Researcher: The target is a plasmid stabilization system protein from Chitinophagaceae: MSFRLDFHEEVAGDYQEAYTFYENAKGGLGDRFLKMVRVKLEQIAKNPEAFSQKTKSGYREAAIEIFPYIIVYKLYKKKKIVFVNSVIHQKKHPRKRTRK

The starting design is a 63-residue minibinder: MTEEEINKKANEFAKELIRMVNSGAPKEEIEKVTKKFEKIGKNSFLERFVRRFALVISVAQKQ

Co-folded model of the target and the binder:
């Protein structure tokens, strides 16, 4: 039983920026990055409470394997929705990790 | 196609695909858009990004 995934529209830019960066660094690295994002999204959808809540407003962070990126999401447990807010570098300032 | 144009098209595709997934668009419509952008980006970075991003977003279509 998996939760529905919804995405903030700005996540499109998150994916595109990271993919471009890694492919410019080494061919195939961006493909690997997107694969690791997919693996983590599948884990979140199957068990969204496995990753700790980081804010009082309910945002959670799941680390993407191999790459220094996190998925920032909010769980709407009653609706069975995981709202993916951001896919961002671990060093990004905490106030810049979420979107309105 | 310049790098700037490729990046712009990649962003357009990613945003459009996210909107379709969030609204529950059928897989056939998503595939149609994906193939459209693959054709636009043929033999370029855009073609690879389009294929890979569609695979990532397909997680949202599974139950």
């Amino acid at each position: 039983m998996s939760f529905r995934l919804d995405f903030h529209e700005e996540v499109a830019g998150d994916y595109q920026e990271a993919y471009t960066f890694y492919e410019n660094a080494k061919g195939g690295l961006g493909d690997r990055f997107l694969k690791m994002v997919r693996v983590k999204l599948e884990q979140i959808a199957k068990n969204p409470e496995a990753f700790s809540q980081k804010t009082k407003s309910g945002y959670r962070e799941a680390a993407i394997e191999i790459f220094p990126y996190i998925i920032v999401y909010k769980l709407y447990k009653k609706k069975k929705i995981v709202f993916v807010n951001s896919v961002i570098h671990q060093k990004k300032h905490p106030r810049k990790r979420t979107r309105k | 196609m310049t790098e700037e144009e490729i990046n712009k098209k990649a962003n357009e595709f990613a945003k459009e695909l996210i909107r379709m997934v969030n609204s529950g668009a059928p897989k056939e419509e998503i595939e149609k858009v994906t193939k459209k952008f693959e054709k636009i980006g043929k033999n370029s970075f855009l073609e690879r990004f389009v294929r890979r991003f569609a695979l990532v977003i397909s997680v949202a279509q599974k139950q």

How does it sit on the target?

Modeller: All structures and binding effects here are computed, not measured. The binder uses its first and third helices. In the first, Ile18 rests against target Phe7, Val11 and Ala12, Arg19 forms a salt bridge with target Glu9, and Asn22 hydrogen-bonds to a target strand. In the third, Phe49, Phe53 and Val56 cover a patch that includes target Tyr15, Tyr19 and Leu34.

Researcher: Does the binder mutation Phe45Glu improve binding?

Modeller: No, it's predicted to be roughly neutral. Phe45 lies against target Tyr19, Thr20 and Glu23, while glutamate finds no lasting contact. The ring seems dispensable in the starting design, which remains the running best.

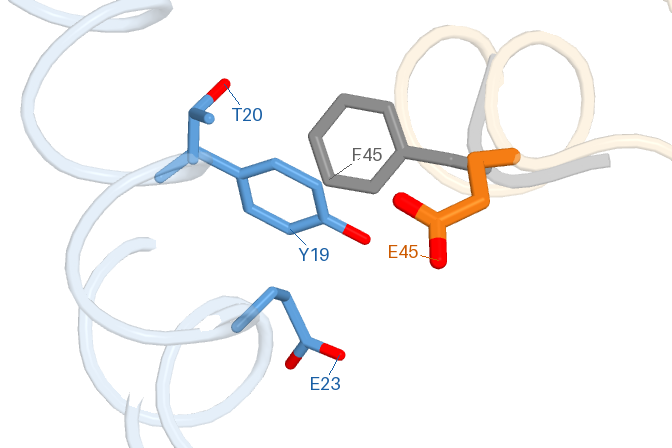
Phe45Glu, with the old side chain gray, the new one orange, and target Tyr19, Thr20 and Glu23 blue. Throughout, dashed lines are the polar contacts of just the one model drawn; the text follows the consensus of the predictions, so the two can differ.

Researcher: Explain briefly how Arg52Glu changes binding.

Modeller: It boosts predicted binding greatly and becomes the running best. Both side chains touch target Asp31 and Leu34, but glutamate gives up the salt bridge to that aspartate, so local contacts don't explain the gain. Elsewhere, binder Glu3 gains a hydrogen bond to target Asn24, and binder Asn7 switches its bond from target Gln16 to Thr20.

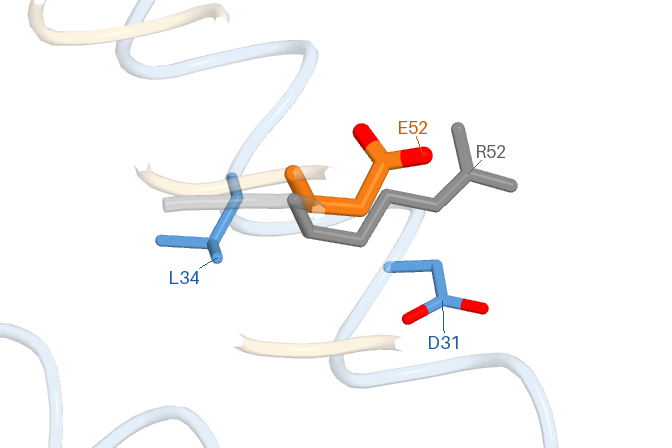
Arg52Glu beside target Asp31 and Leu34.

Researcher: With Glu52 carried forward, is binding better after Phe49Arg?

Modeller: No, it's predicted to be far worse. Phe49 nestles against target Gln16, Tyr19 and Leu34. Arginine still touches the tyrosine and hydrogen-bonds to target Gln16 and Thr20, but loses the leucine. Those polar bonds apparently cannot replace the ring's hydrophobic fit.

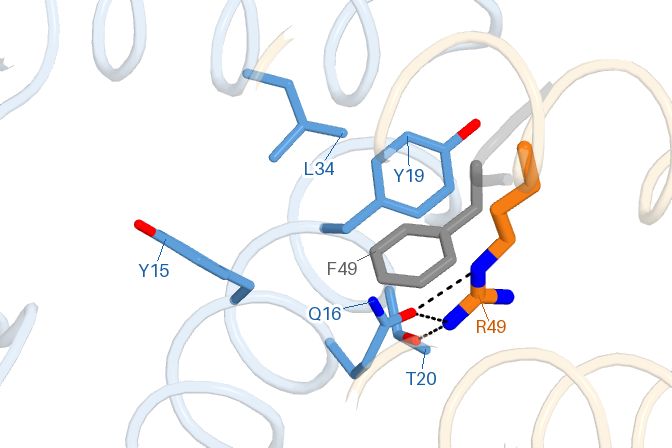
Phe49Arg among target Tyr15, Gln16, Tyr19, Thr20 and Leu34.

Researcher: What happens to binding in the Asn7Lys variant?

Modeller: It's expected to go down. Lysine lies along target Gln16 and Thr20 without asparagine's hydrogen bond to the threonine, which may account for the loss.

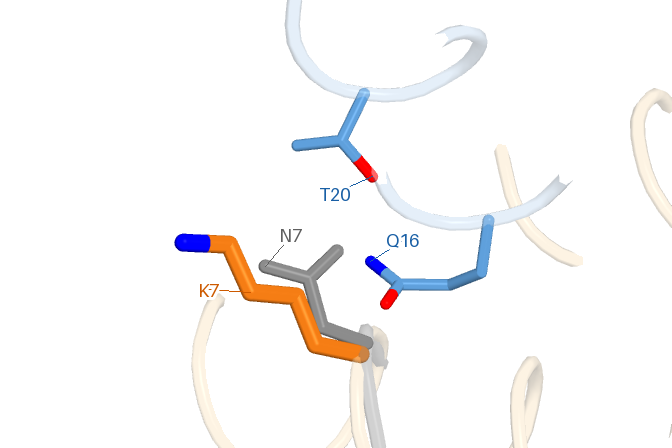
Asn7Lys beside target Gln16 and Thr20.

Researcher: Does Glu3Asn improve binding?

Modeller: No, it makes predicted binding worse. Glu3 hydrogen-bonds to target Asn24, whereas asparagine, perhaps too short, has no stable partner on the target.

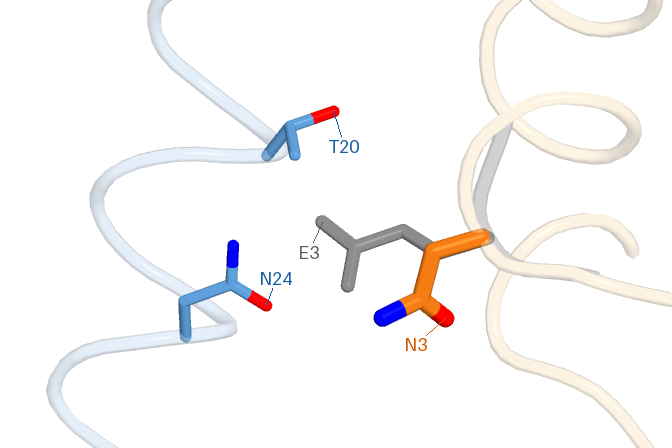
Glu3Asn with target Thr20 and Asn24.

Researcher: How does Val21Ala change binding?

Modeller: It leaves modelled binding about as is, so the mutation isn't kept. Valine touches target Phe7 and alanine loses that contact, suggesting it contributes little.

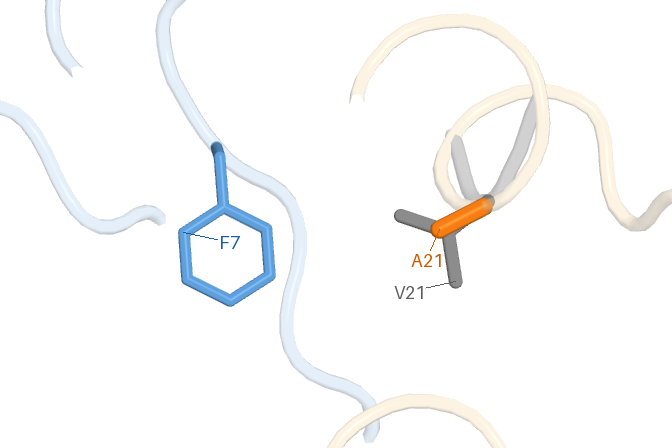
Val21Ala with target Phe7.

Researcher: Is binding better after Lys15Asn, or not?

Modeller: It's worse in the prediction. Both residues touch target Ala12, so direct contact doesn't explain it. Losing a positive charge near target Glu9 and Glu10 might matter.

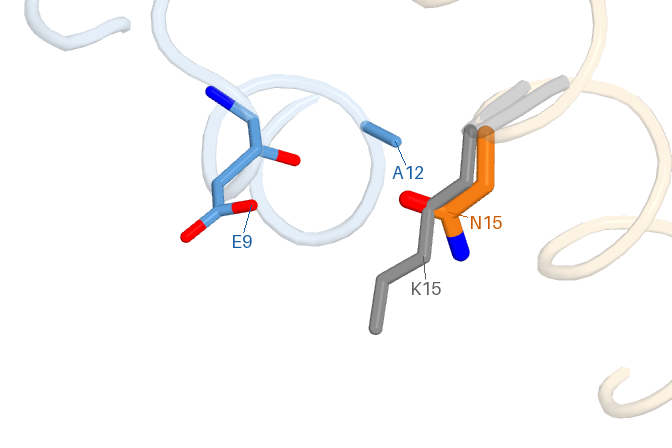
Lys15Asn with target Glu9 and Ala12.

Researcher: What happens to binding with Ala14Pro?

Modeller: It's predicted to fall. Proline keeps alanine's contact with target Ala12, but binder Glu3 and Asn7 lose their hydrogen bonds to the target. Proline lacks a backbone amide hydrogen and may distort the first helix.

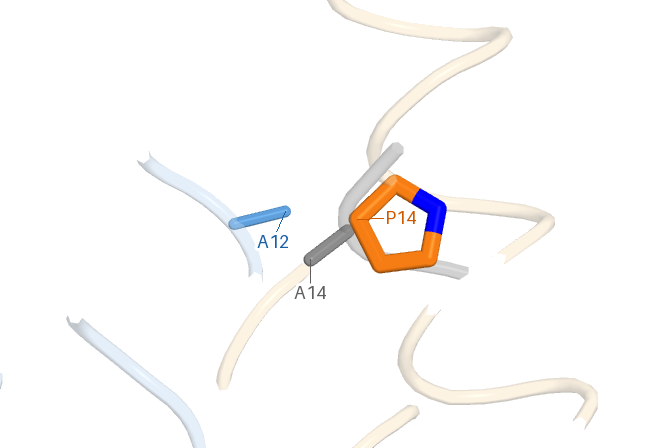
Ala14Pro beside target Ala12.

Researcher: Does Phe49Gln improve binding?

Modeller: No, computed binding is worse. Of the ring's partners, glutamine retains target Tyr19 but loses Gln16 and Leu34. A flexible polar side chain seems a poor match for this largely hydrophobic patch.

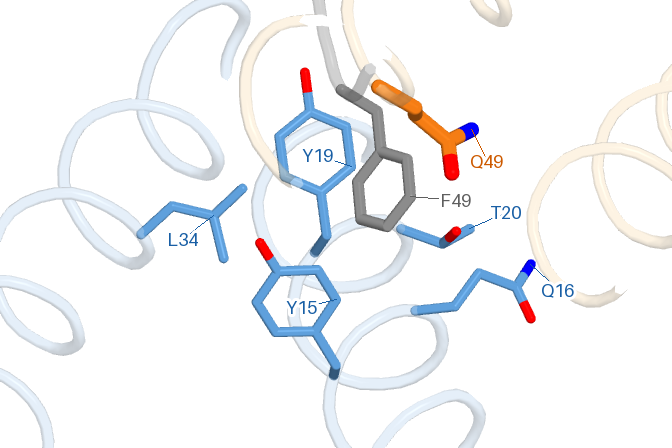
Phe49Gln among target Tyr15, Gln16, Tyr19, Thr20 and Leu34.

Researcher: Explain how Ala14Met changes binding.

Modeller: It erodes predicted binding. Methionine keeps target Ala12 and also reaches Gln16, with new hydrogen bonds forming nearby, but the binder's bonds to target Thr20 and Asn24 disappear. Proline loses those too, so this spot may suit a small, helix-friendly residue.

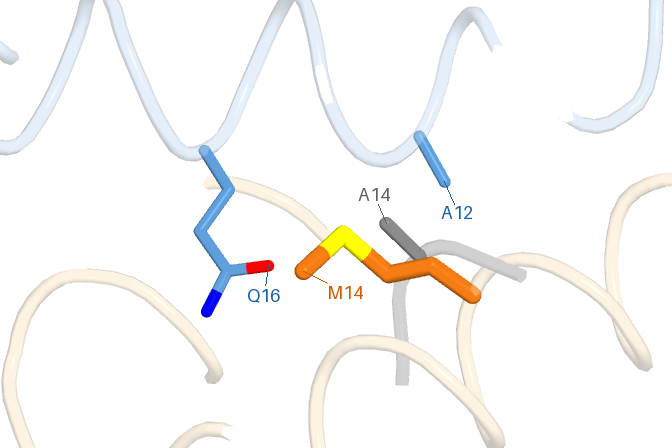
Ala14Met beside target Ala12 and Gln16.

Researcher: Is binding better after Asn7Val?

Modeller: No, it's modelled as worse. Valine's side chain cannot replace the hydrogen bond to target Thr20, and only grazes that residue and target Gln16. Binder Glu3 also loses its bond to target Asn24.

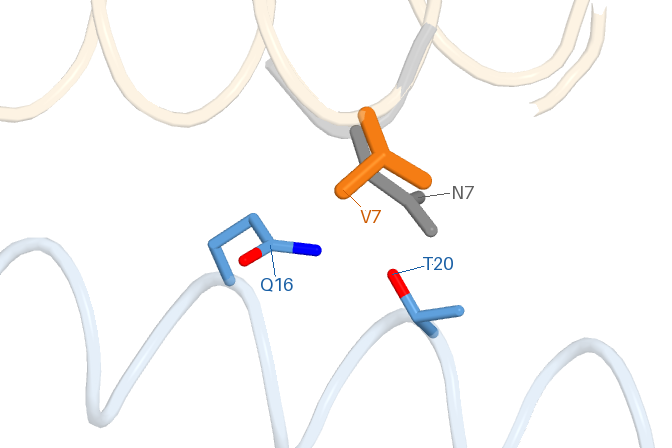
Asn7Val with target Gln16 and Thr20.

Researcher: What happens in the Asn7Ser variant?

Modeller: Binding is expected to drop. Serine is polar but hardly reaches target Gln16 or Thr20, and the same hydrogen bonds vanish as with valine. Length probably matters alongside polarity.

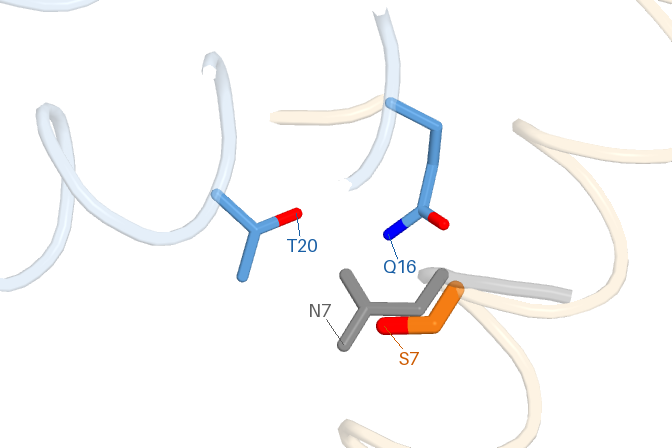
Asn7Ser with target Gln16 and Thr20.

Researcher: Does Phe45Glu improve binding now that the binder carries Glu52?

Modeller: No, it makes predicted binding worse. Here Phe45 touches target Tyr19. Glutamate keeps that contact but also meets target Glu23, where like charges may repel. In the earlier, neutral step it made no lasting contact, so its effect seems to depend on the surrounding design.

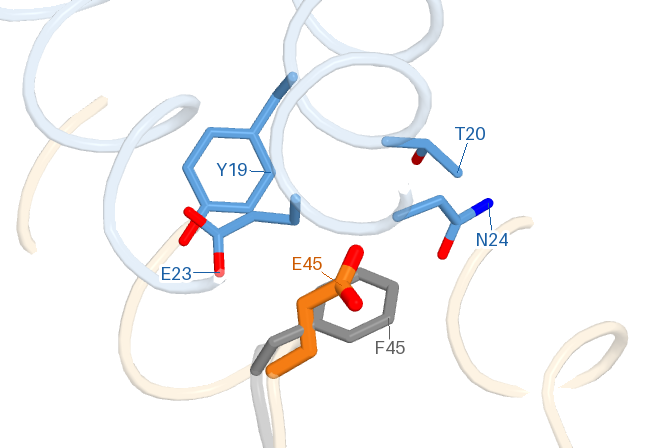
Phe45Glu with target Tyr19, Thr20, Glu23 and Asn24.

Researcher: Briefly, how does Phe49Tyr change binding?

Modeller: It weakens computed binding. Tyrosine stays against target Tyr19 and Leu34 but loses Gln16. Even an added hydroxyl appears to disturb the fit, so being aromatic may not be enough.

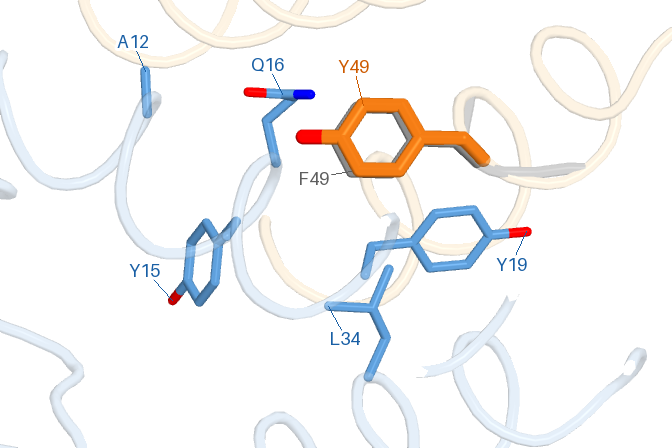
Phe49Tyr among target Ala12, Tyr15, Gln16, Tyr19 and Leu34.

Researcher: Is binding better after Phe53Tyr, or not?

Modeller: Not better; it's predicted to be about unchanged, and the running best stands. The binder shifts, and residue 53 trades target Tyr15 for Phe7. Hydrogen bonds to target Gln16 replace those to Thr20 and Asn24, perhaps an even exchange.

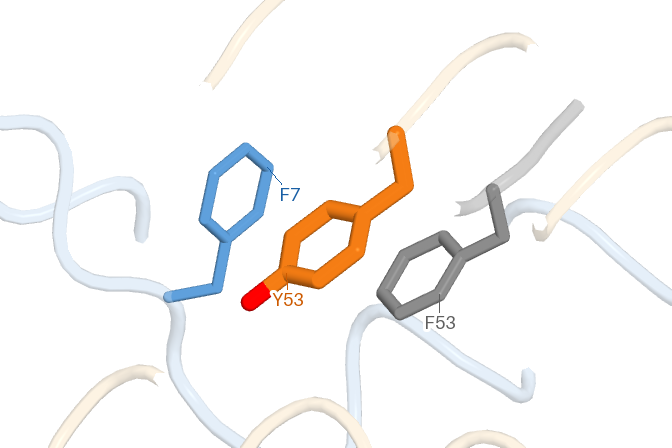
Phe53Tyr near target Phe7, with the old binder laid onto the new pose.

Researcher: What happens to binding with Phe49Met?

Modeller: It's predicted to fall sharply. Methionine touches target Tyr19 and makes a backbone hydrogen bond with it, but loses the ring's contacts with target Gln16 and Leu34. Phenylalanine's shape seems to matter as well as its hydrophobicity.

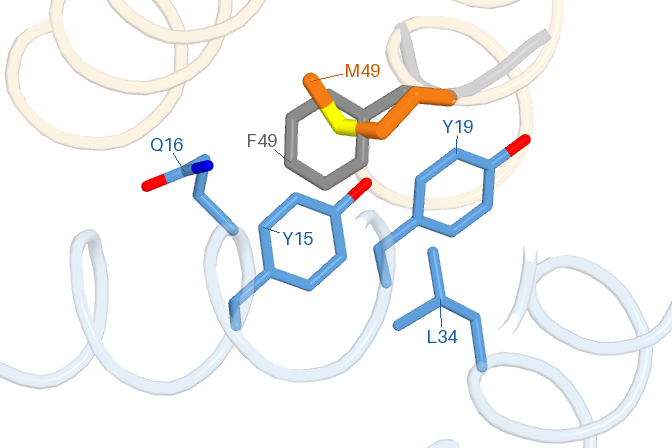
Phe49Met among target Tyr15, Gln16, Tyr19 and Leu34.

Researcher: Does Phe53Leu improve binding?

Modeller: Yes, it's predicted to, and it joins Arg52Glu in the running best. The pose shifts, with leucine against target Phe7 instead of Tyr15. Binder Asn7 and Asn11 hydrogen-bond to target Gln16, the bonds to target Thr20 and Asn24 go, and binder Lys15 gains a salt bridge with target Glu10. Tyrosine brings similar changes without a gain, so leucine's smaller size or that salt bridge may make the difference.

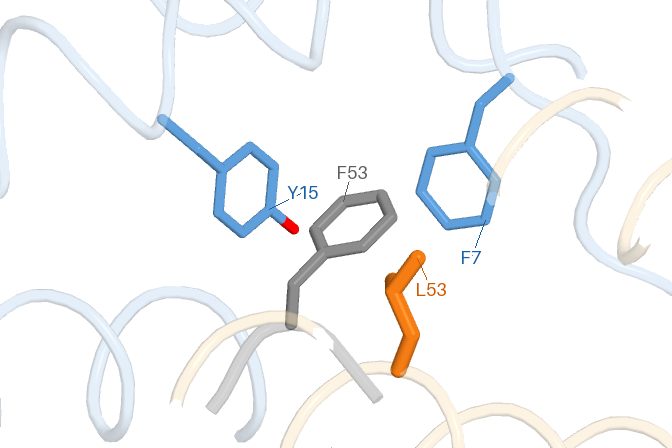
Phe53Leu near target Phe7 and Tyr15, with the old binder laid onto the new pose.

Researcher: Explain how Asn7Gln changes binding in that design.

Modeller: It erodes predicted binding. Glutamine keeps asparagine's backbone hydrogen bond with target Gln16 and adds a side-chain bond to it, so the contacts don't explain the decline.

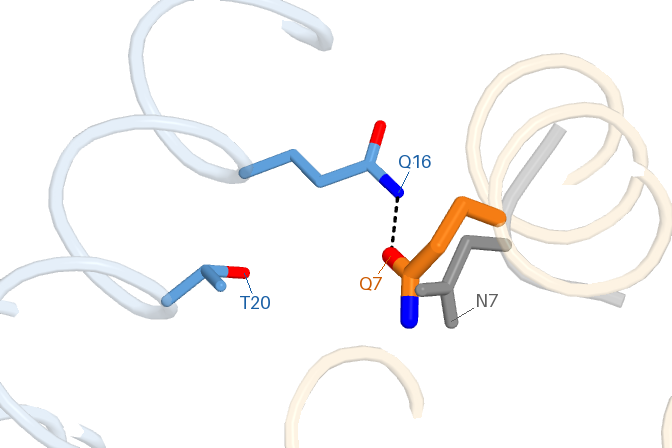
Asn7Gln with target Gln16 and Thr20.

Researcher: Which design is best overall?

Modeller: Arg52Glu+Phe53Leu, which has a confidently modelled interface and is predicted to bind far better than the start: MTEEEINKKANEFAKELIRMVNSGAPKEEIEKVTKKFEKIGKNSFLERFVRELALVISVAQKQ

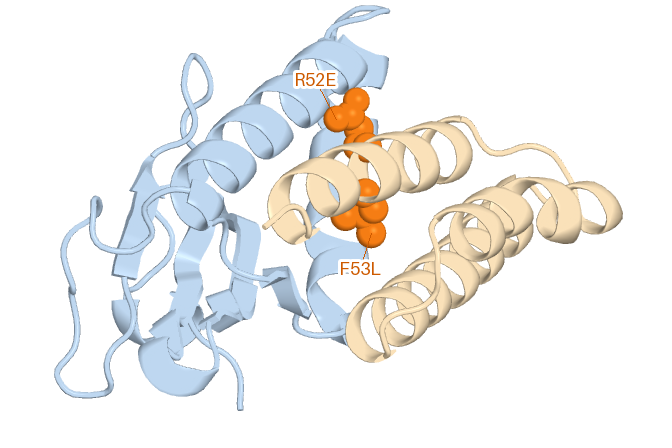
The final complex, with the target pale blue, the binder pale orange, and the side chains from Arg52Glu+Phe53Leu as orange spheres.

Researcher: What does this target want from a binder?

Modeller: The predictions favor a hydrophobic centre with polar partners around it. In the final pose, binder Ile18 and Leu53 meet target Phe7, binder Phe45 and Phe49 gather around target Tyr15, and binder Val56 reaches target Leu5 and Leu41.

Around that centre, binder Lys15 and Arg19 pair with target Glu10 and Glu9, binder Arg48 with target Asp31, and binder Glu52 with target Arg38, which may be why an acid suits position 52. Binder Asn7 and Asn11 bond to target Gln16, while binder Asn22 holds the target strand. Several of these positions were never mutated, so their roles rest on modelled contacts alone.

Among the binder positions tested, the predictions favor glutamate at 52, leucine at 53, phenylalanine at 49, asparagine at 7, alanine at 14 and lysine at 15. They argue against bulk or proline at 14, asparagine at 3, glutamate at 45 alongside Glu52, and above all replacing Phe49, though those comparisons precede the shift that comes with Leu53. Extra hydrogen bonds alone are no assurance of better predicted binding.